# Designing a minibinder for archaeal elongation factor 1-beta

A phenylalanine sits on a short loop between two strands of archaeal elongation factor 1-beta, a protein involved in translation. That aromatic ring and its surroundings were the site for a 71-residue helical minibinder.

Target sequence: MGIAAVKIKIMPTSPEVDLERIEETAKELVESMGGKNCNFEEEPIAFGLKAIIAFFAWPEELELEDLEDSLNSIEDVSSIQVIDMRRALG

Starting binder sequence: SNPFFRRIVDLMLNDKDEFARVVAEGYREEGEGLTPEEYLNNVFLIAEMFFGVKADDRAEELLRKLKEALQ

Computed backbone of the complex, before any changes:
């Protein structure tokens, strides 16, 4: 039973969106659904829009689809993209 | 829904020279750490995500015009 290190890109609906609120909600969802150590970075995209990059540990036996659906449902989120998923080493 | 994003998409479809000028200005202000190609791909991502508009066969010409605007 292994653990994956996951990165997910969360795209807000506009440059004016409250990124902290999305991050707080996303953290609660990730950790309630089996993830651990969820942290965030913000990445400039273009024209003032910033993506949120979520990093967390995820049990390999769990599918991400339910989490992805939940994250897509957060208010002011435009899209969700899994951008990296690797076995976590030691 | 962002009026500026709508204008960028309109330029992409209808005025490639102005599109390149506006995108080059954005690249100079906020594209540090990215190549022009990477930054342009982020602009295309905005067009697709917010408006369902793909660059398609325009992408190569738009990149060329962006590079010209940046030199």
């Amino acid at each position: 039973m292994g653990i994956a290190a996951v990165k997910i890109k969360i795209m807000p609906t506009s440059p004016e969106v409250d990124l902290e609120r999305i991050e707080e909600t996303a953290k609660e969802l990730v950790e309630s659904m089996g993830g651990k150590n969820c942290n965030f970075e913000e990445e400039p995209i273009a024209f003032g829009l910033k993506a949120i990059i979520a990093f967390f540990a995820w049990p390999e036996e769990l599918e991400l689809e339910d989490l992805e659906d939940s994250l897509n449902s957060i208010e002011d989120v435009s899209s969700i993209q899994v951008i990296d998923m690797r076995r976590a080493l030691g | 829904s962002n009026p500026f994003f709508r204008r960028i998409v309109d330029l992409m479809l209808n005025d490639k020279d102005e599109f390149a000028r506006v995108v080059a200005e954005g690249y100079r202000e906020e594209g540090e750490g990215l190549t022009p190609e990477e930054y342009l791909n982020n602009v295309f991502l905005i067009a697709e995500m917010f408006f369902g508009v793909k660059a398609d066969d325009r992408a190569e010409e738009l990149l060329r015009k962006l590079k010209e605007a940046l030199q």

All structures and binding changes described here were predicted by computation, and none was observed in an experiment.

At the start, binder residues F4, F5 and I8 in helix 1 and V43 in helix 3 gathered around that phenylalanine, the target's F47. Other residues of helix 3 lay against the neighboring strands. Each variant was built from, and compared with, the best design so far, called the parent.

## 1. S1→Q/F5→P

With S1→Q/F5→P engineered into the binder, the target was predicted to find it a looser partner. The binder's S1 had made no lasting contact, whereas F5 had rested against target P15, F47 and L49. The variant could not be placed reliably on the target. Proline removes the ring and tends to disturb helices, making it the likelier culprit, though the swaps were not separated. Neither was kept.

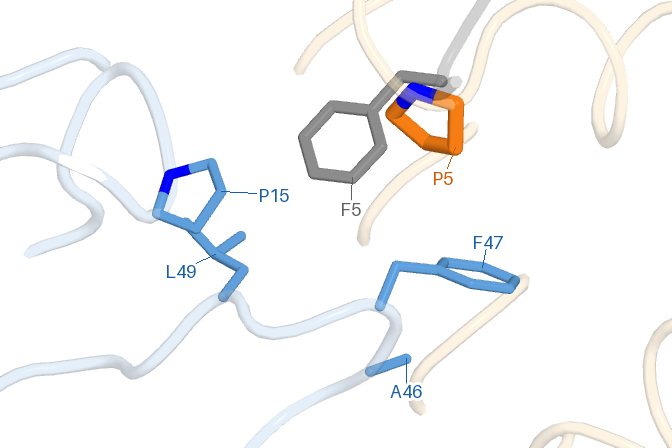
F5→P beside target P15, A46, F47 and L49, with the old side chain in gray, the new one in orange and target residues in blue. The close-ups each come from a single predicted structure, whose polar contacts are dashed; the text goes by what most predictions agree on, which may be fewer bonds.

## 2. E30→V

With E30→V, the binder was expected to bind less tightly. From a binder loop, E30 had touched target A46 and hydrogen-bonded to the backbone of F47 and G48. Valine's short, nonpolar side chain cannot form such bonds, which may be why no dependable binding arrangement emerged. The glutamate stayed.

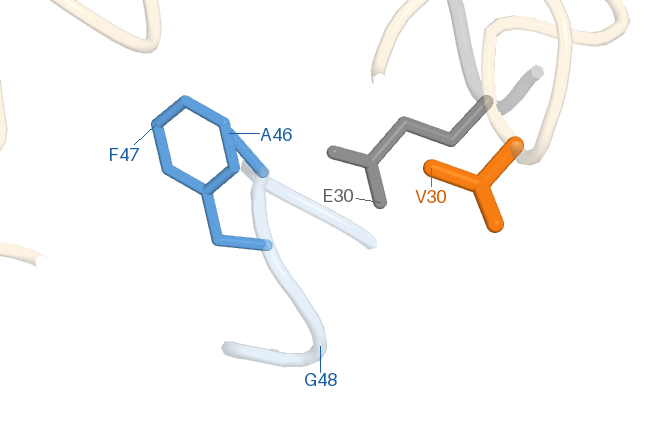
E30→V with target A46, F47 and G48.

## 3. E29→P

The swap E29→P left predicted binding about the same. Neither glutamate nor proline engaged the target steadily from this spot in helix 2. Elsewhere, binder M49 picked up a contact with target S79, without evident benefit, and the parent was retained.

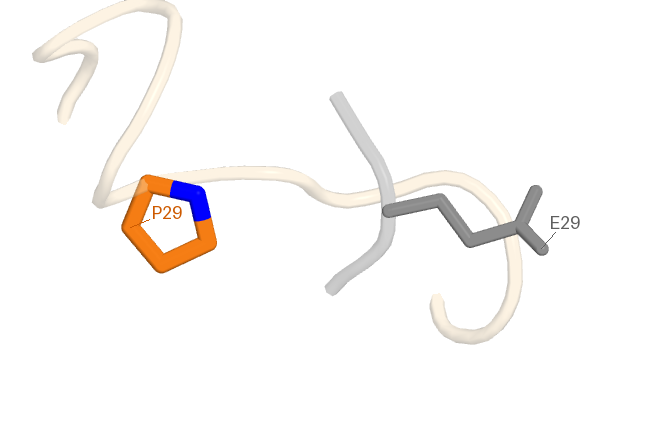
E29→P, with the old binder laid onto the new pose and no target residue near enough to draw.

## 4. V43→I/M49→N

Given V43→I/M49→N, the binder was modelled as an essentially unchanged partner. In helix 3, isoleucine met target F47 as valine had. Position 49 traded a nonpolar contact with target M11 for a hydrogen bond to target S79, while binder I46 lost touch with target A46. These changes may have offset one another, or each may have mattered little. Neither swap was carried forward.

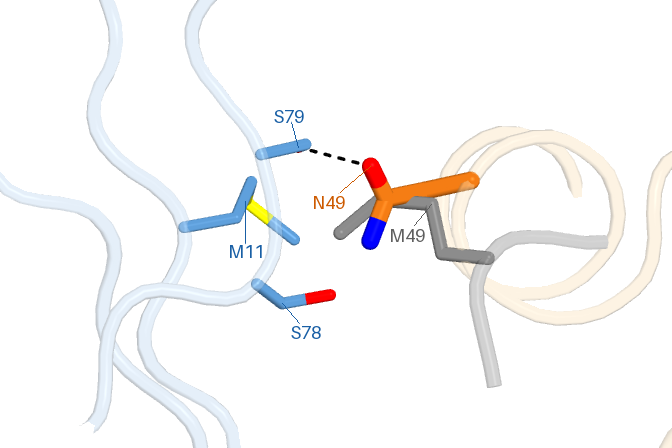
M49→N near target M11, S78 and S79.

## 5. F5→A

With F5→A, a weaker hold on the target was expected. Only a methyl group replaced the ring that had lain against target P15, F47 and L49, and the binder's placement became uncertain. Because alanine suits helices well, the loss of that broad nonpolar surface seemed enough to do harm, even without a proline. The parent kept F5.

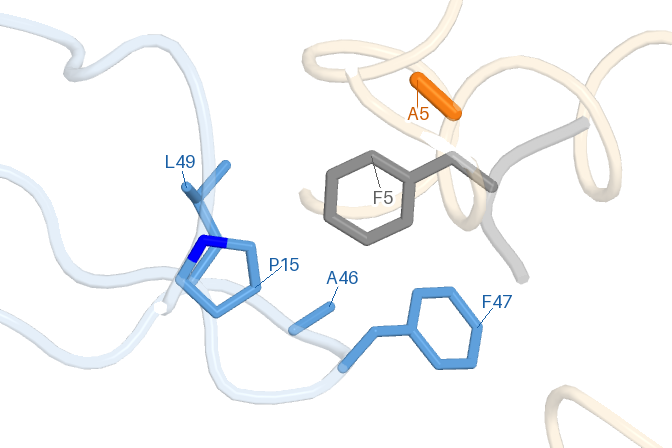
F5→A among target P15, A46, F47 and L49.

## 6. L45→K

Helix 3 received L45→K, and the computed outcome was no real change. Leucine had only grazed target M11, and lysine found no stable partner on the target. In this parent, the position apparently contributed little to the interface. The swap was set aside.

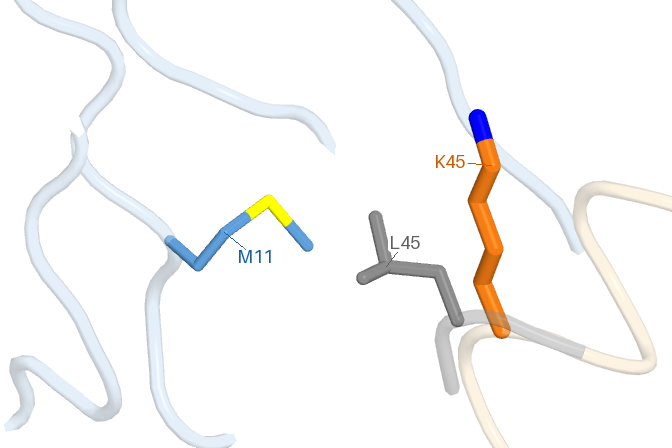
L45→K beside target M11.

## 7. V23→I

Engineering in V23→I gave the target a looser partner in the prediction. V23, in helix 2, had just brushed target F47. Isoleucine adds a single carbon, yet the complex no longer had a well-defined arrangement. Crowding near the ring or within the binder was possible, but so light a contact did not explain the result. Valine remained.

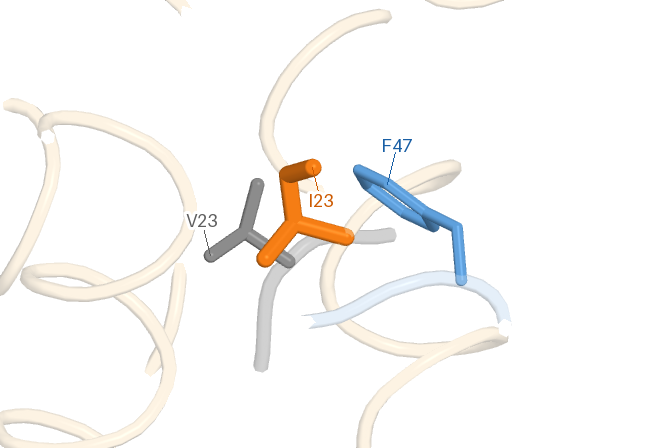
V23→I next to target F47.

## 8. L45→M

With L45→M, the binder was expected to bind about as tightly as before. Methionine reached target I45, where leucine had merely skimmed target M11. The new nonpolar contact brought no clear advantage, so the starting design remained the parent.

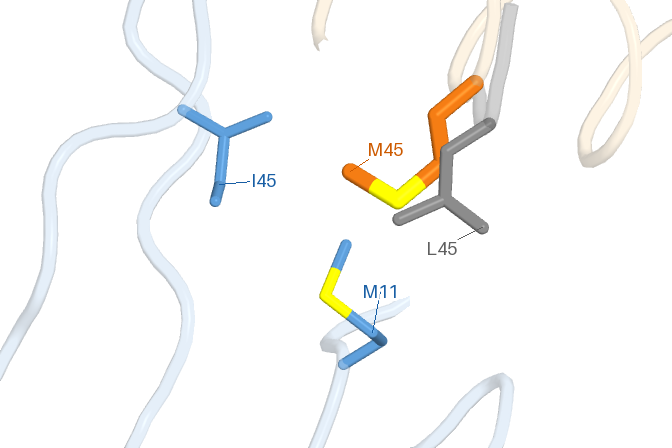
L45→M with target M11 and I45.

## 9. F50→L

The binder was changed by F50→L, and predicted binding improved greatly. In helix 3, phenylalanine had touched target T13, L49 and S78. Leucine kept L49 and S78 but met M11 in place of T13.

Contacts shifted elsewhere too. Binder N2 reached target S14, binder V22 met target F47, and binder M49 settled against target K9, while binder I8 eased away from F47. A smaller, nonaromatic side chain may have let the whole binder seat itself better against the strands. This variant became the parent.

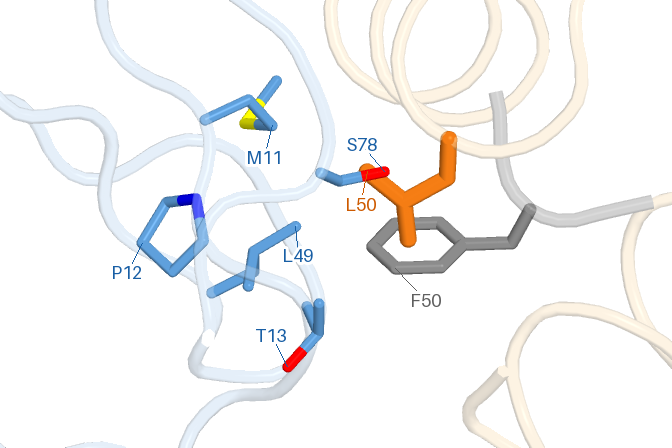
F50→L amid target M11, P12, T13, L49 and S78.

## 10. I8→F

With I8→F built in, the target was predicted to find the binder a far looser partner. In the new parent, I8 of helix 1 had only glancing contact with target F47, and with phenylalanine there, no trustworthy complex emerged. The bulky ring probably crowded the space around F47, since a light contact need not mean spare room. The swap was dropped.

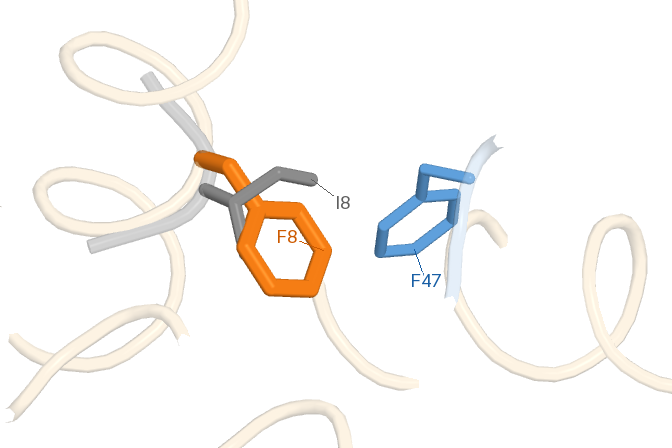
I8→F beside target F47.

## 11. L45→E

With L45→E, the binder was expected to bind more tightly. In this parent, L45 lay against target K9 and M11. Glutamate gave up M11 but stayed against K9 and formed a salt bridge with it. Lysine offers both a hydrocarbon stem and a positive tip, and glutamate plausibly gained by using both. E45 joined L50 in the parent.

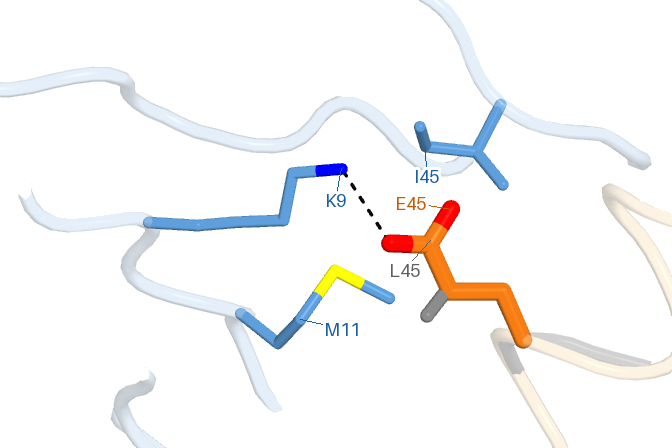
L45→E with target K9, M11 and I45.

## 12. R58→I

Helix 4 received R58→I, and the outcome for modelled binding was a decline. Neither residue made a persistent contact with the target, so the interface offered no explanation, though an effect on the binder's own fold was conceivable. Arginine was retained.

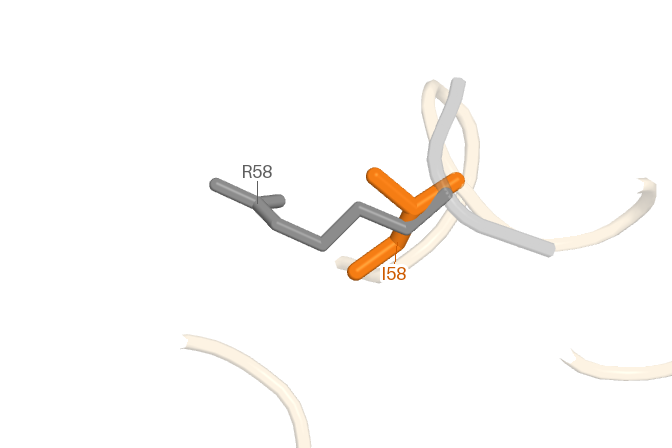
R58→I, with no target residue close enough to show.

## 13. F5→M/Y39→M

Carrying F5→M/Y39→M, the binder was computed to be a much looser partner. F5 had covered target P15, F47 and L49, and Y39 in helix 3 had leaned on target A46. The variant's position on the target was unresolved. Flexible methionines may have been poor substitutes for flat, rigid rings, but the blame could not be divided between them. Both swaps were discarded.

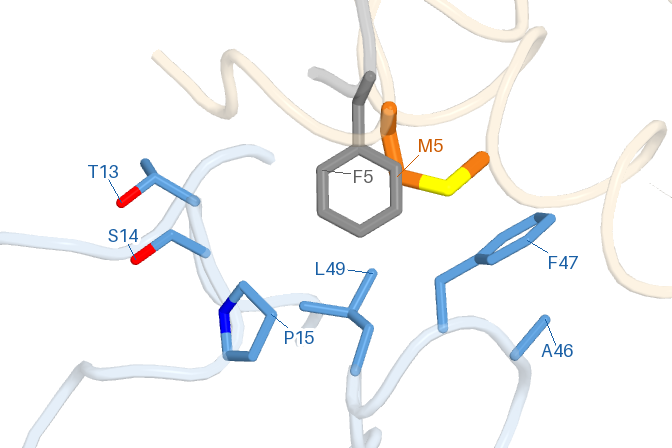
F5→M, with the variant laid onto the earlier design's pose, near target T13, S14, P15, A46, F47 and L49.

## 14. K16→P/L50→M

With K16→P/L50→M, tighter binding was expected. Position 16, in helix 2, had no lasting target contact before or after. M50 kept target M11 and L49 and exchanged S78 for T13. Around target F47, binder I8 and E30 gained close contacts, and binder Y39 added a hydrogen bond to its backbone.

The unbranched methionine may have fitted this surface better, or proline may have adjusted the binder's shape. Neither was tested alone, and both entered the parent.

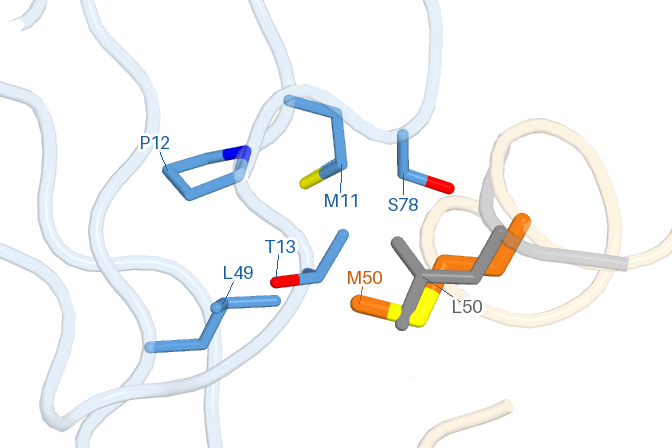
L50→M among target M11, P12, T13, L49 and S78.

## 15. E45→R/M49→F

The paired swap E45→R/M49→F brought a steep decline in predicted binding. Arginine formed a salt bridge with target E43, but lost the one with target K9 and put a positive charge close to that lysine. Binder F49 preserved methionine's contacts with target K9 and M11 and its backbone hydrogen bond to S79, while touching Q81 instead of I80.

Charge repulsion was a plausible cause, although the new ring could also have contributed. Lysine had been tolerated at position 45, but in a parent where that position hardly reached the target. Neither swap was kept.

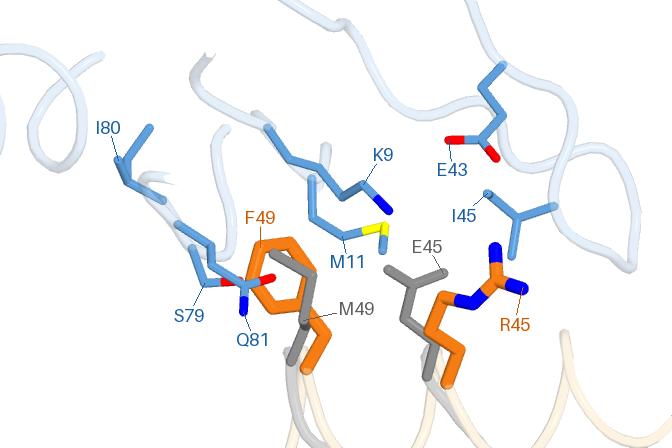
E45→R/M49→F with target K9, M11, E43, I45, S79, I80 and Q81.

## 16. V43→N

Once V43→N was introduced, the target was predicted to find the binder a looser partner. Valine had sat against target F47, whereas asparagine only skimmed A46 and F47. Binder I8 and E30 also lost their packing against F47, and binder Y39 lost its hydrogen bond. Since isoleucine had been tolerated here, the polar amide seemed a poor match for the nonpolar surroundings. V43 stayed.

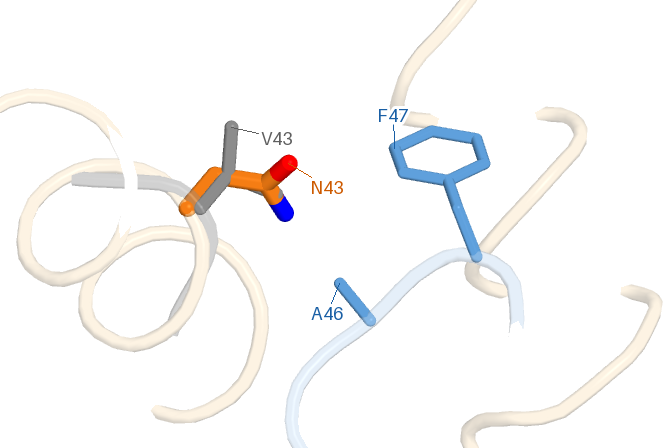
V43→N beside target A46 and F47.

## 17. F5→I/I46→V

With F5→I/I46→V, the binder was expected to bind far less tightly. Binder I5 held on to target L49 but lost P15 and F47. In helix 3, V46 kept target I45 and L49 but lost A46. Binder V22's contact and Y39's hydrogen bond with target F47 also disappeared, as did binder M50's contact with target L49. Together, the smaller side chains probably left the interface underfilled, and the parent was retained.

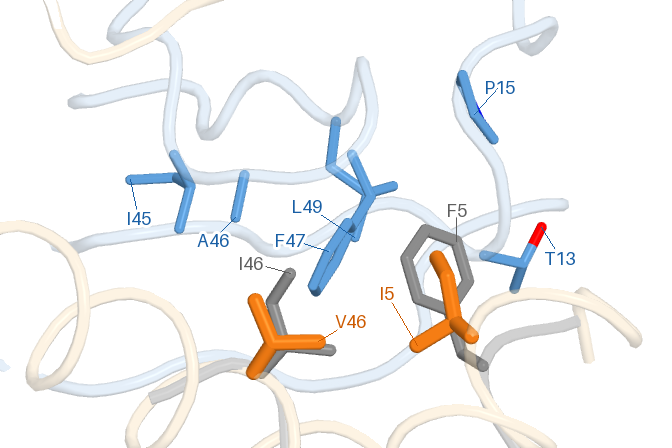
F5→I/I46→V with target T13, P15, I45, A46, F47 and L49.

## The final design

The best design was variant 14, which differed from the start by K16→P/L45→E/F50→M. It was predicted to bind far better than the starting binder, with a confidently modelled interface.

Final binder sequence: SNPFFRRIVDLMLNDPDEFARVVAEGYREEGEGLTPEEYLNNVFEIAEMMFGVKADDRAEELLRKLKEALQ

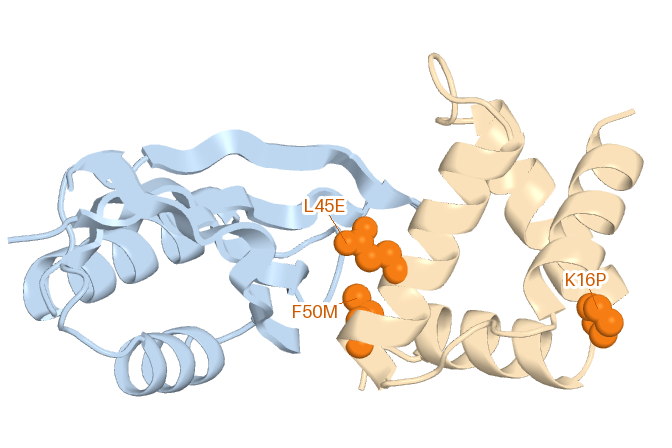
The final complex, with the target in pale blue, the binder in pale orange and the side chains from K16→P/L45→E/F50→M as orange spheres.

## What this target wants from a binder

The predictions favored a snug, nonpolar pocket for target F47, formed by binder F4, F5, I8, V22 and V43, with I46 alongside. Phenylalanine was preferred at position 5, where every variant that replaced it fared worse, and position 43 suited a branched hydrophobic residue. Binder E30, Y39 and N42 supplied hydrogen bonds to the target's backbone in and beside the loop.

Along the strands, the predictions favored leucine or methionine over phenylalanine at binder position 50. With that in place, they preferred an acidic residue at 45, facing target K9. Binder M49 covered target K9, M11 and I80.

The changes to avoid, by these predictions, were extra bulk at binder positions 8 and 23, a polar residue at 43, and the loss of glutamate's hydrogen bonds at 30. Arginine at 45 combined with phenylalanine at 49 was strongly disfavored, and R58 was better left alone despite having no steady contact with the target.